The target was the ribosomal processing cysteine protease Prp from unclassified Bacillota.

Target sequence: MVKVILLFKKDQLIGFEMLGHANFDDYGKDIVCASVSVLAINTVNSIETFTKDVFDCTVREKDGFIRFQLISNISEESKLLLSAFNLGIQGINQQYCNNIDILNEEV

Starting minibinder sequence: GRSPEEDRKLARFLRKNAANREELSRLMEKYPDPKAQRLLGEKIANLDATRALILAAFGVSPAEVASQ

A model of the two together, with the target as the first chain:
């Protein structure tokens, strides 16, 4: 089961966390982990490239952990990019609901 | 024109992009069923599109990439 936590502050999506375990040769988990990783990396790349927003990002490749959180004022571009991330995560959930768990967390 | 910090960001993200692309290719060999092939192929296309956008945003030409 890949876990994705959407991080909110006062109903605003400001980040996400992902945890997926590699090495179990689980068809749906492998595909979901790779797909979420693409969404996460593309979102972080886009926010860093196209905005001046300040963020924290931690990646541990061994356990498939990614945590991203905006810590500055949130630009409209970052709000849109994070909304696109959430849309992509919900799309994966539609196709692979038995392999992903999506949680919301207030920070 | 790019600063040394911008060059380091670009190199880091291109390296991660390439590593993700290689992993997806290996998974496509491992899981030949049509549903997996379609999703993994879509994610490779997403990586390629993101790479192109980032290269354009940093002013990197195809000739510059080919020389690296």
């Amino acid at each position: 089961m890949v876990k994705v936590i959407l991080l909110f502050k006062k109903d605003q999506l400001i980040g996400f966390e992902m945890l997926g375990h590699a090495n179990f040769d689980d068809y749906g988990k492998d595909i979901v982990c790779a797909s979420v990783s693409v969404l996460a990396i593309n979102t972080v790349n886009s926010i860093e490239t196209f905005t001046k927003d300040v963020f924290d990002c931690t990646v541990r490749e061994k356990d498939g952990f990614i945590r991203f959180q905006l810590i500055s004022n949130i630009s409209e571009e970052s709000k849109l990019l994070l909304s696109a991330f959430n849309l992509g995560i919900q799309g994966i959930n539609q196709q692979y609901c038995n392999n992903i768990d999506i949680l919301n967390e207030e920070v | 024109g790019r600063s040394p910090e911008e060059d380091r960001k670009l190199a880091r993200f291109l390296r991660k992009n390439a590593a993700n692309r290689e992993e997806l290719s290996r998974l496509m060999e491992k899981y030949p069923d049509p549903k997996a092939q379609r999703l993994l192929g879509e994610k490779i296309a997403n990586l390629d599109a993101t790479r192109a956008l980032i290269l354009a945003a940093f002013g990197v030409s195809p000739a510059e990439v080919a020389s690296q």

All structures and binding outcomes described here were computed, and none was measured.

The first design combined Leu40→Ser and Leu53→Phe in the binder's second helix, where Leu40 had lightly touched target Ile31 and Leu53 had grazed target Phe50. It scored below the starting design, which remained the current lead. The variant could not be placed reliably on the target. Serine may have removed useful nonpolar surface, or phenylalanine may have crowded the interface, but the two effects could not be separated.

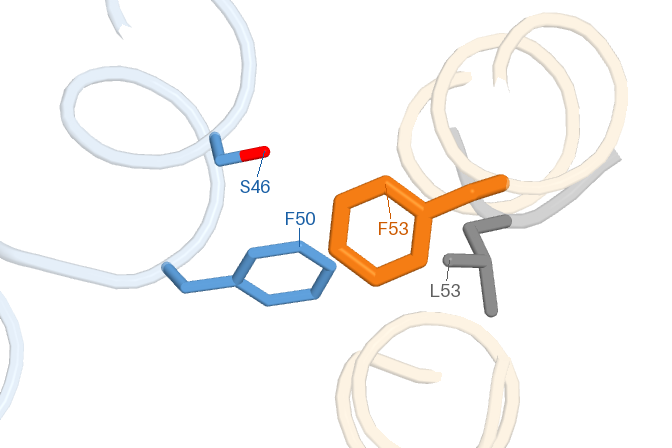
Leu53→Phe is laid onto the earlier pose near target Ser46 and Phe50, with the old side chain gray, the new one orange and target residues blue. Each close-up shows one of several predicted models, with close polar atoms joined by dashes; the discussion ignores those that don't recur across predictions.

Ala36→Tyr placed a large aromatic side chain near the start of the second helix, where the alanine had rested against target Tyr27. The calculation disfavored the replacement. No dependable binding geometry emerged, possibly because a space suited to a methyl group could not accommodate a phenol ring.

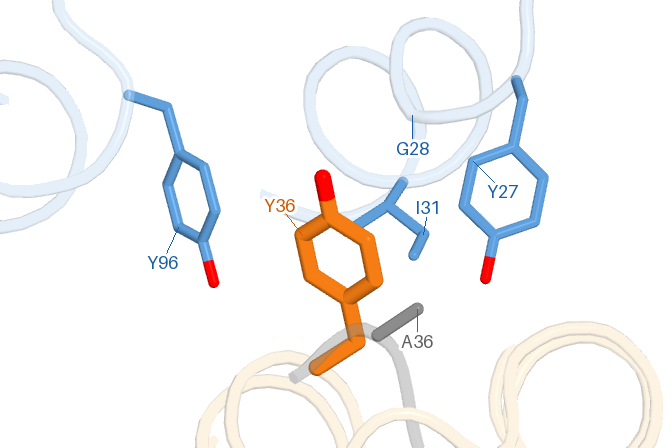
Ala36→Tyr is shown with target Tyr27, Gly28, Ile31 and Tyr96.

In the middle of the same helix, Leu47→Asp exchanged a residue that lay against target Val38 for a short acidic one. This was predicted to destabilize the complex, and the binder's position became uncertain. A carboxylate beside valine would lose water without gaining a polar partner, which probably made it a poor substitute for leucine.

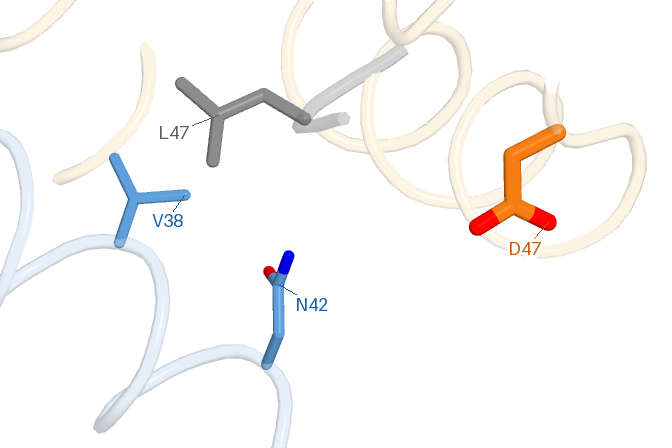
Leu47→Asp is overlaid on the earlier pose beside target Val38 and Asn42.

Leu40→Trp enlarged the binder residue that made glancing contact with target Ile31. The modelled interface deteriorated, leaving no well-defined arrangement of the two chains. The light contact of leucine apparently did not mean that there was room for an indole ring.

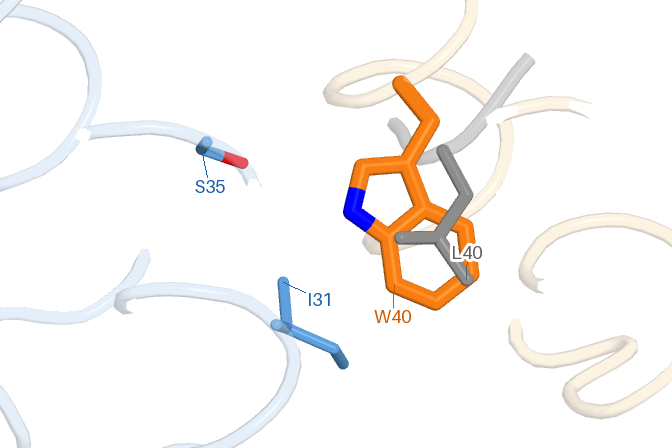
Leu40→Trp appears with target Ile31 and Ser35.

Toward the far end of the second helix, Ile54→Leu changed the branching of a side chain that sat against target Asn45. The design scored below the current lead and gave no trustworthy model of the complex. Because the two residues are alike in size and hydrophobicity, shape may have mattered, although no contacts were available to explain the result.

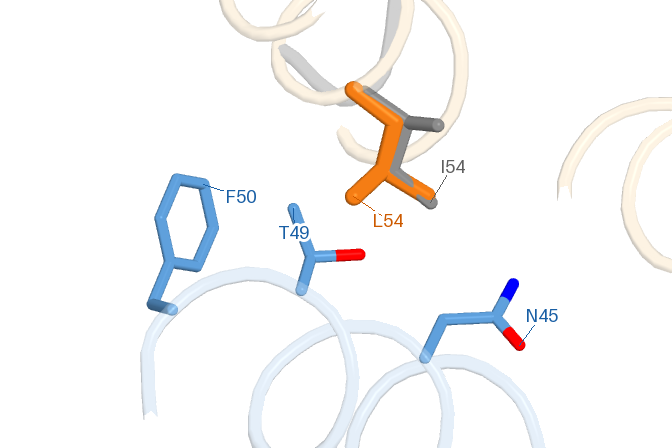
Ile54→Leu is superimposed on the earlier pose with target Asn45, Thr49 and Phe50.

In the binder's first helix, Leu27→Met put a longer, more flexible side chain where leucine had only just reached target Asp30 and Ala34. The design scored about level with the current lead and was not kept. Methionine settled against target Asp30, Ile31 and Ala34, and binder Asn20 gained contact with target Val38. However, binder Ala36 and Lys43 lost their respective contacts with target Tyr27 and Ser35, so the gains and losses may have cancelled.

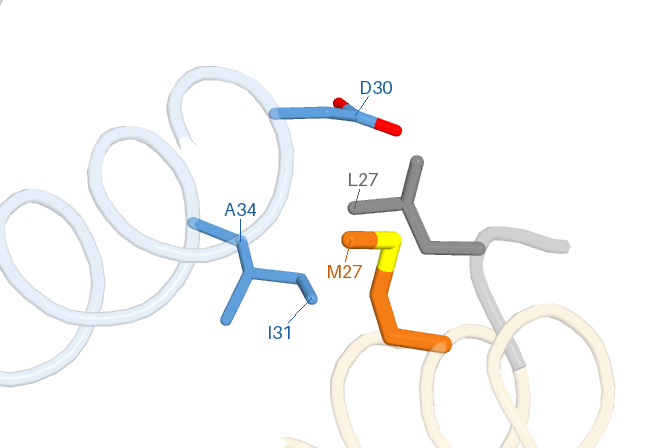
Leu27→Met is drawn with target Asp30, Ile31 and Ala34.

Lys30→Glu reversed a charge at the end of the first helix, where the lysine had formed salt bridges with target Asp25 and Asp30. The replacement was predicted to destabilize the complex. Its bound arrangement was unresolved, but a likely cause was that attraction to the two aspartates had turned into repulsion.

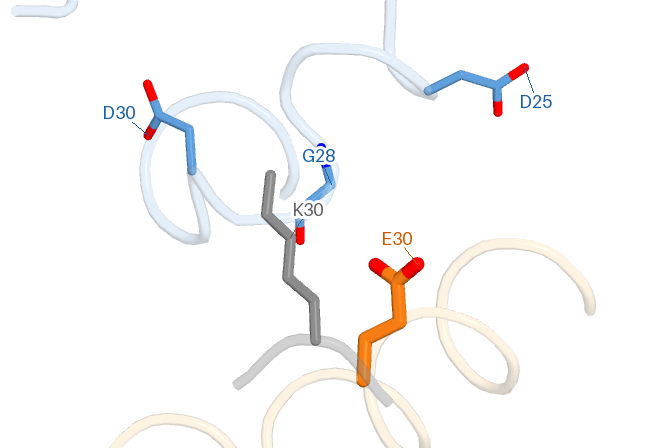
Lys30→Glu is shown near target Asp25, Gly28 and Asp30.

In the loop between the binder's helices, Tyr31→Glu replaced a ring that lay against target Tyr27, Asp30 and Ile31 and formed a hydrogen bond with that aspartate. This design was disfavored by the calculation, which found no convincing placement for it. Glutamate presumably gave up the aromatic packing while bringing a negative charge toward an already acidic target loop.

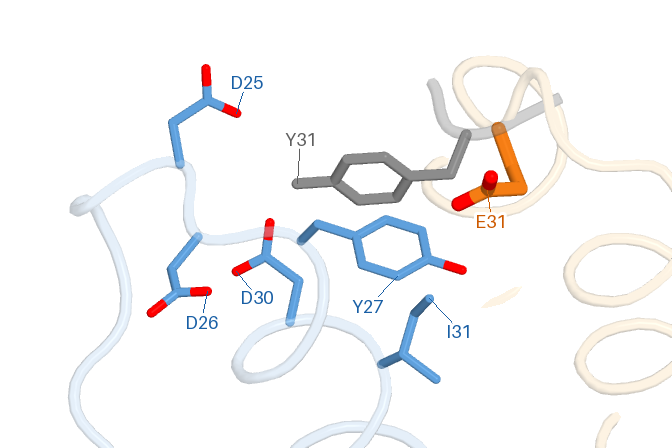
Tyr31→Glu is laid onto the earlier pose with target Asp25, Asp26, Tyr27, Asp30 and Ile31.

The next design paired Lys9→Arg in the first helix with Lys43→Val in the second. Binder Lys9 had brushed target Glu48, while Lys43 had lain across target Ser35 and Val38. The modelled interface improved, and this design became the current lead, carrying both replacements forward. Arg9 made only slight contact with target Thr49, whereas Val43 kept the lysine's partners and added target Leu39. Binder Asn20 also came against target Val38. Valine may have suited this largely nonpolar stretch of target helix better than a charged residue, but neither replacement was tested alone, so the gain belonged to the pair.

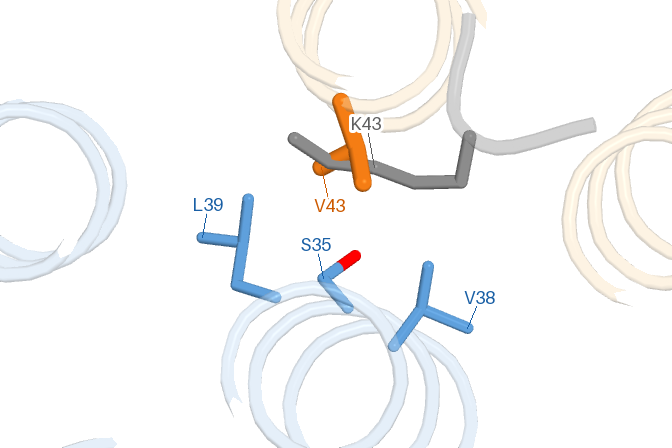
Lys43→Val appears beside target Ser35, Val38 and Leu39.

Leu10→Phe altered a residue in the first helix that had no consistent contact with the target. The design scored below the current lead, and its docking was uncertain. Contacts did not explain the loss, although the larger ring might have disturbed packing between the binder's own helices.

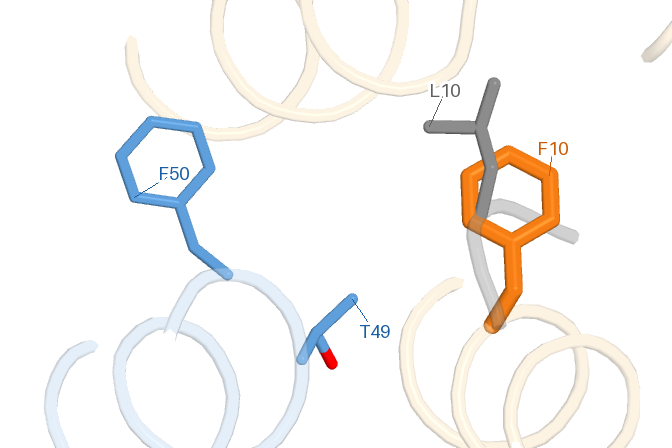
Leu10→Phe is drawn with target Thr49 and Phe50.

Thr50→Ile removed a hydroxyl group from the second helix, where threonine had both leaned on target Asn42 and hydrogen-bonded to it. The modelled interface was neither better nor worse to any clear degree, and the current lead kept its threonine. Isoleucine reached target Leu81, while binder Asn17 formed a hydrogen bond with target Asn42. In this setting, the new interactions seemed only to compensate for those given up.

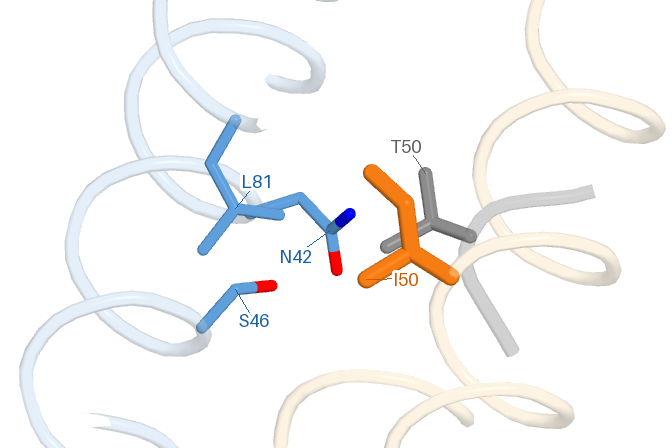
Thr50→Ile is shown with target Asn42, Ser46 and Leu81.

Leu47→Pro changed the mid-helix binder residue that, in the current lead, contacted target Val38 and Asn42. The design scored far below that lead, with no credible bound structure. Proline lacks the backbone amide hydrogen needed for helical hydrogen bonding, so it probably distorted the second helix as well as removing the leucine's packing.

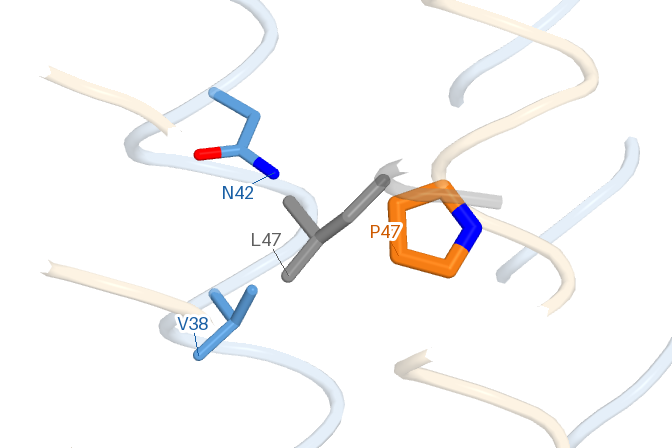
Leu47→Pro appears with target Val38 and Asn42.

At the neighboring position, Asn46→His introduced an imidazole ring where asparagine had met target Leu39. The calculation strongly favored this replacement, and it was adopted into the current lead. Histidine retained the contact with target Leu39 and extended to Ala84 on another target helix. The large predicted gain may have come from the flat ring filling space between the two target helices that asparagine had left open.

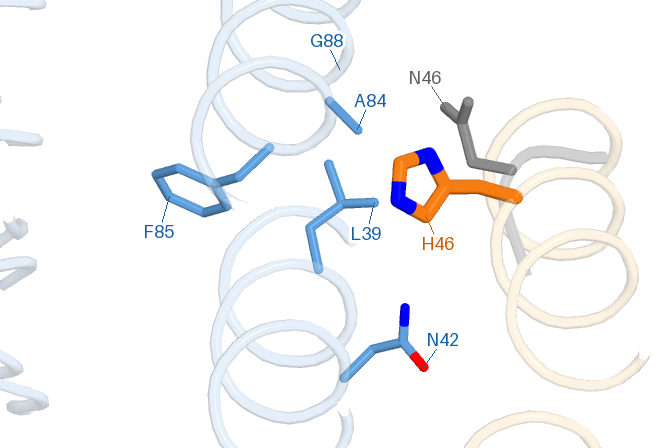
Asn46→His is drawn among target Leu39, Asn42, Ala84, Phe85 and Gly88.

Asn20→Leu exchanged an amide for a nonpolar side chain in the first helix, at a position adjoining target Val38. The replacement was predicted to stabilize the complex and was carried forward. Leucine spanned target Val38, Ile41 and Asn42, and binder Leu39 gained contact with target Ser35. Meanwhile, binder Lys30 lost its salt bridge to target Asp30, and binder Tyr31 lost both its hydrogen bond to that residue and its packing against target Tyr27. Broader nonpolar coverage of the target helix appeared to outweigh these losses at the loop.

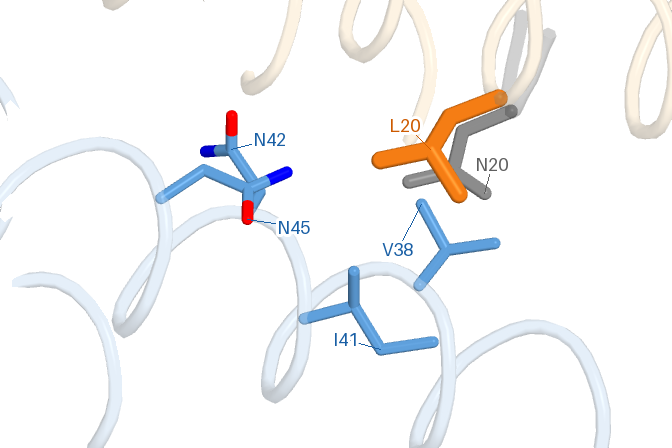
Asn20→Leu is shown beside target Val38, Ile41, Asn42 and Asn45.

Thr50→Ile was then applied to the current lead, which now contained His46 and Leu20. The threonine still contacted target Asn42 and formed a hydrogen bond with it. This design scored above the current lead and took its place. Isoleucine again reached target Leu81, so its own contacts did not explain why the outcome differed. Possibly Leu20, beside target Asn42, and His46, a helical turn from position 50, had created a more enclosed site that rewarded a nonpolar residue. A replacement that was neutral in one sequence had thus become useful in another.

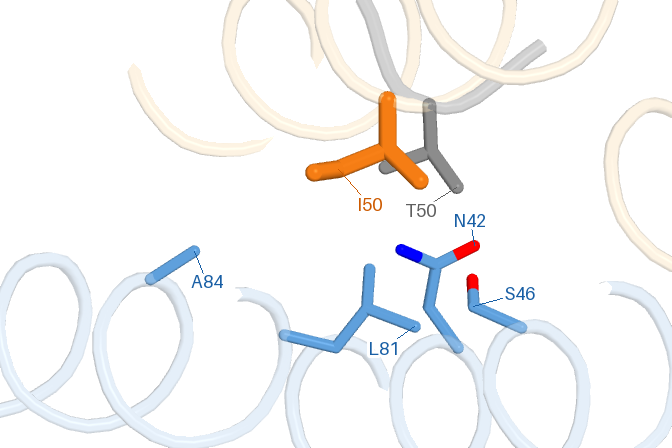
Thr50→Ile appears with target Asn42, Ser46, Leu81 and Ala84.

Glu23→Gln neutralized a residue in the first helix that had made no lasting contact with the target. The calculation showed no clear preference, and the replacement was not retained. Glutamine only skimmed target Ala34 and Val38, suggesting that neither side chain contributed much to the interface.

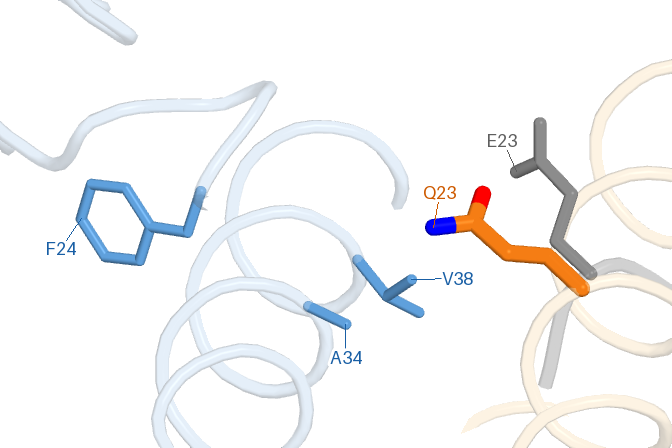
Glu23→Gln is drawn with target Phe24, Ala34 and Val38.

The best design overall carried Lys9→Arg, Asn20→Leu, Lys43→Val, Asn46→His and Thr50→Ile. It scored far above the starting design, and its interface was predicted with confidence.

Final minibinder sequence: GRSPEEDRRLARFLRKNAALREELSRLMEKYPDPKAQRLLGEVIAHLDAIRALILAAFGVSPAEVASQ

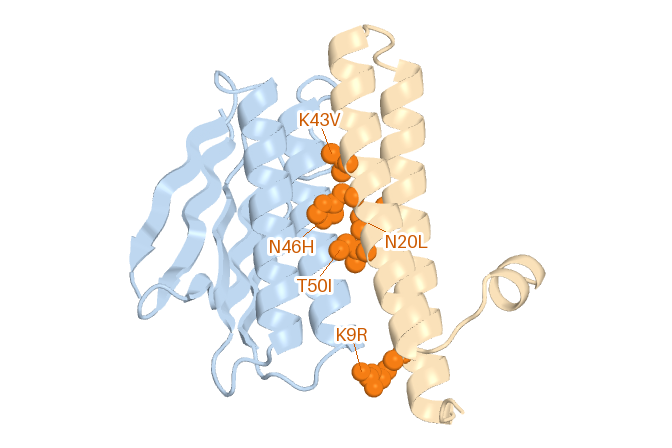
The whole final complex is shown with the target pale blue, the binder pale orange and the side chains that differ from the start as orange spheres.

Taken together, the predictions favored a binder that covered the target helix running from Ile31 to Phe50 with mostly nonpolar side chains. At the center, medium-sized aliphatic residues at binder positions 20, 43 and 47 surrounded target Val38. Histidine at binder position 46 gave the largest predicted gain and linked target Leu39 with Ala84, while isoleucine at position 50 reached target Leu81 and was favored once His46 and Leu20 were present.

At one end of the modelled interface, binder Phe13, Ile54, Ala57 and Phe58 covered the region from target Asn45 to Phe50. Beside them, binder Lys16 formed a salt bridge with target Glu48, and Arg9 hydrogen-bonded to the backbone of target Thr49. At the other end, binder Leu39 nestled among target Ile31, Val32, Ser35, Ile92 and Tyr96, and binder Lys35, Ala36 and Glu42 supplied hydrogen bonds to target Gln95 or Tyr96. Most of these flanking positions were never varied, so their roles rested on the model alone.

The calculation disfavored acidic residues at binder positions 30 and 31, near the target's aspartates, and aspartate or especially proline at position 47. It also disfavored the bulkier aromatic residues tried at positions 10, 36 and 40, and leucine in place of isoleucine at position 54. The predictions instead favored moderately sized side chains that extended packing across the center of the site while keeping the binder's helices intact.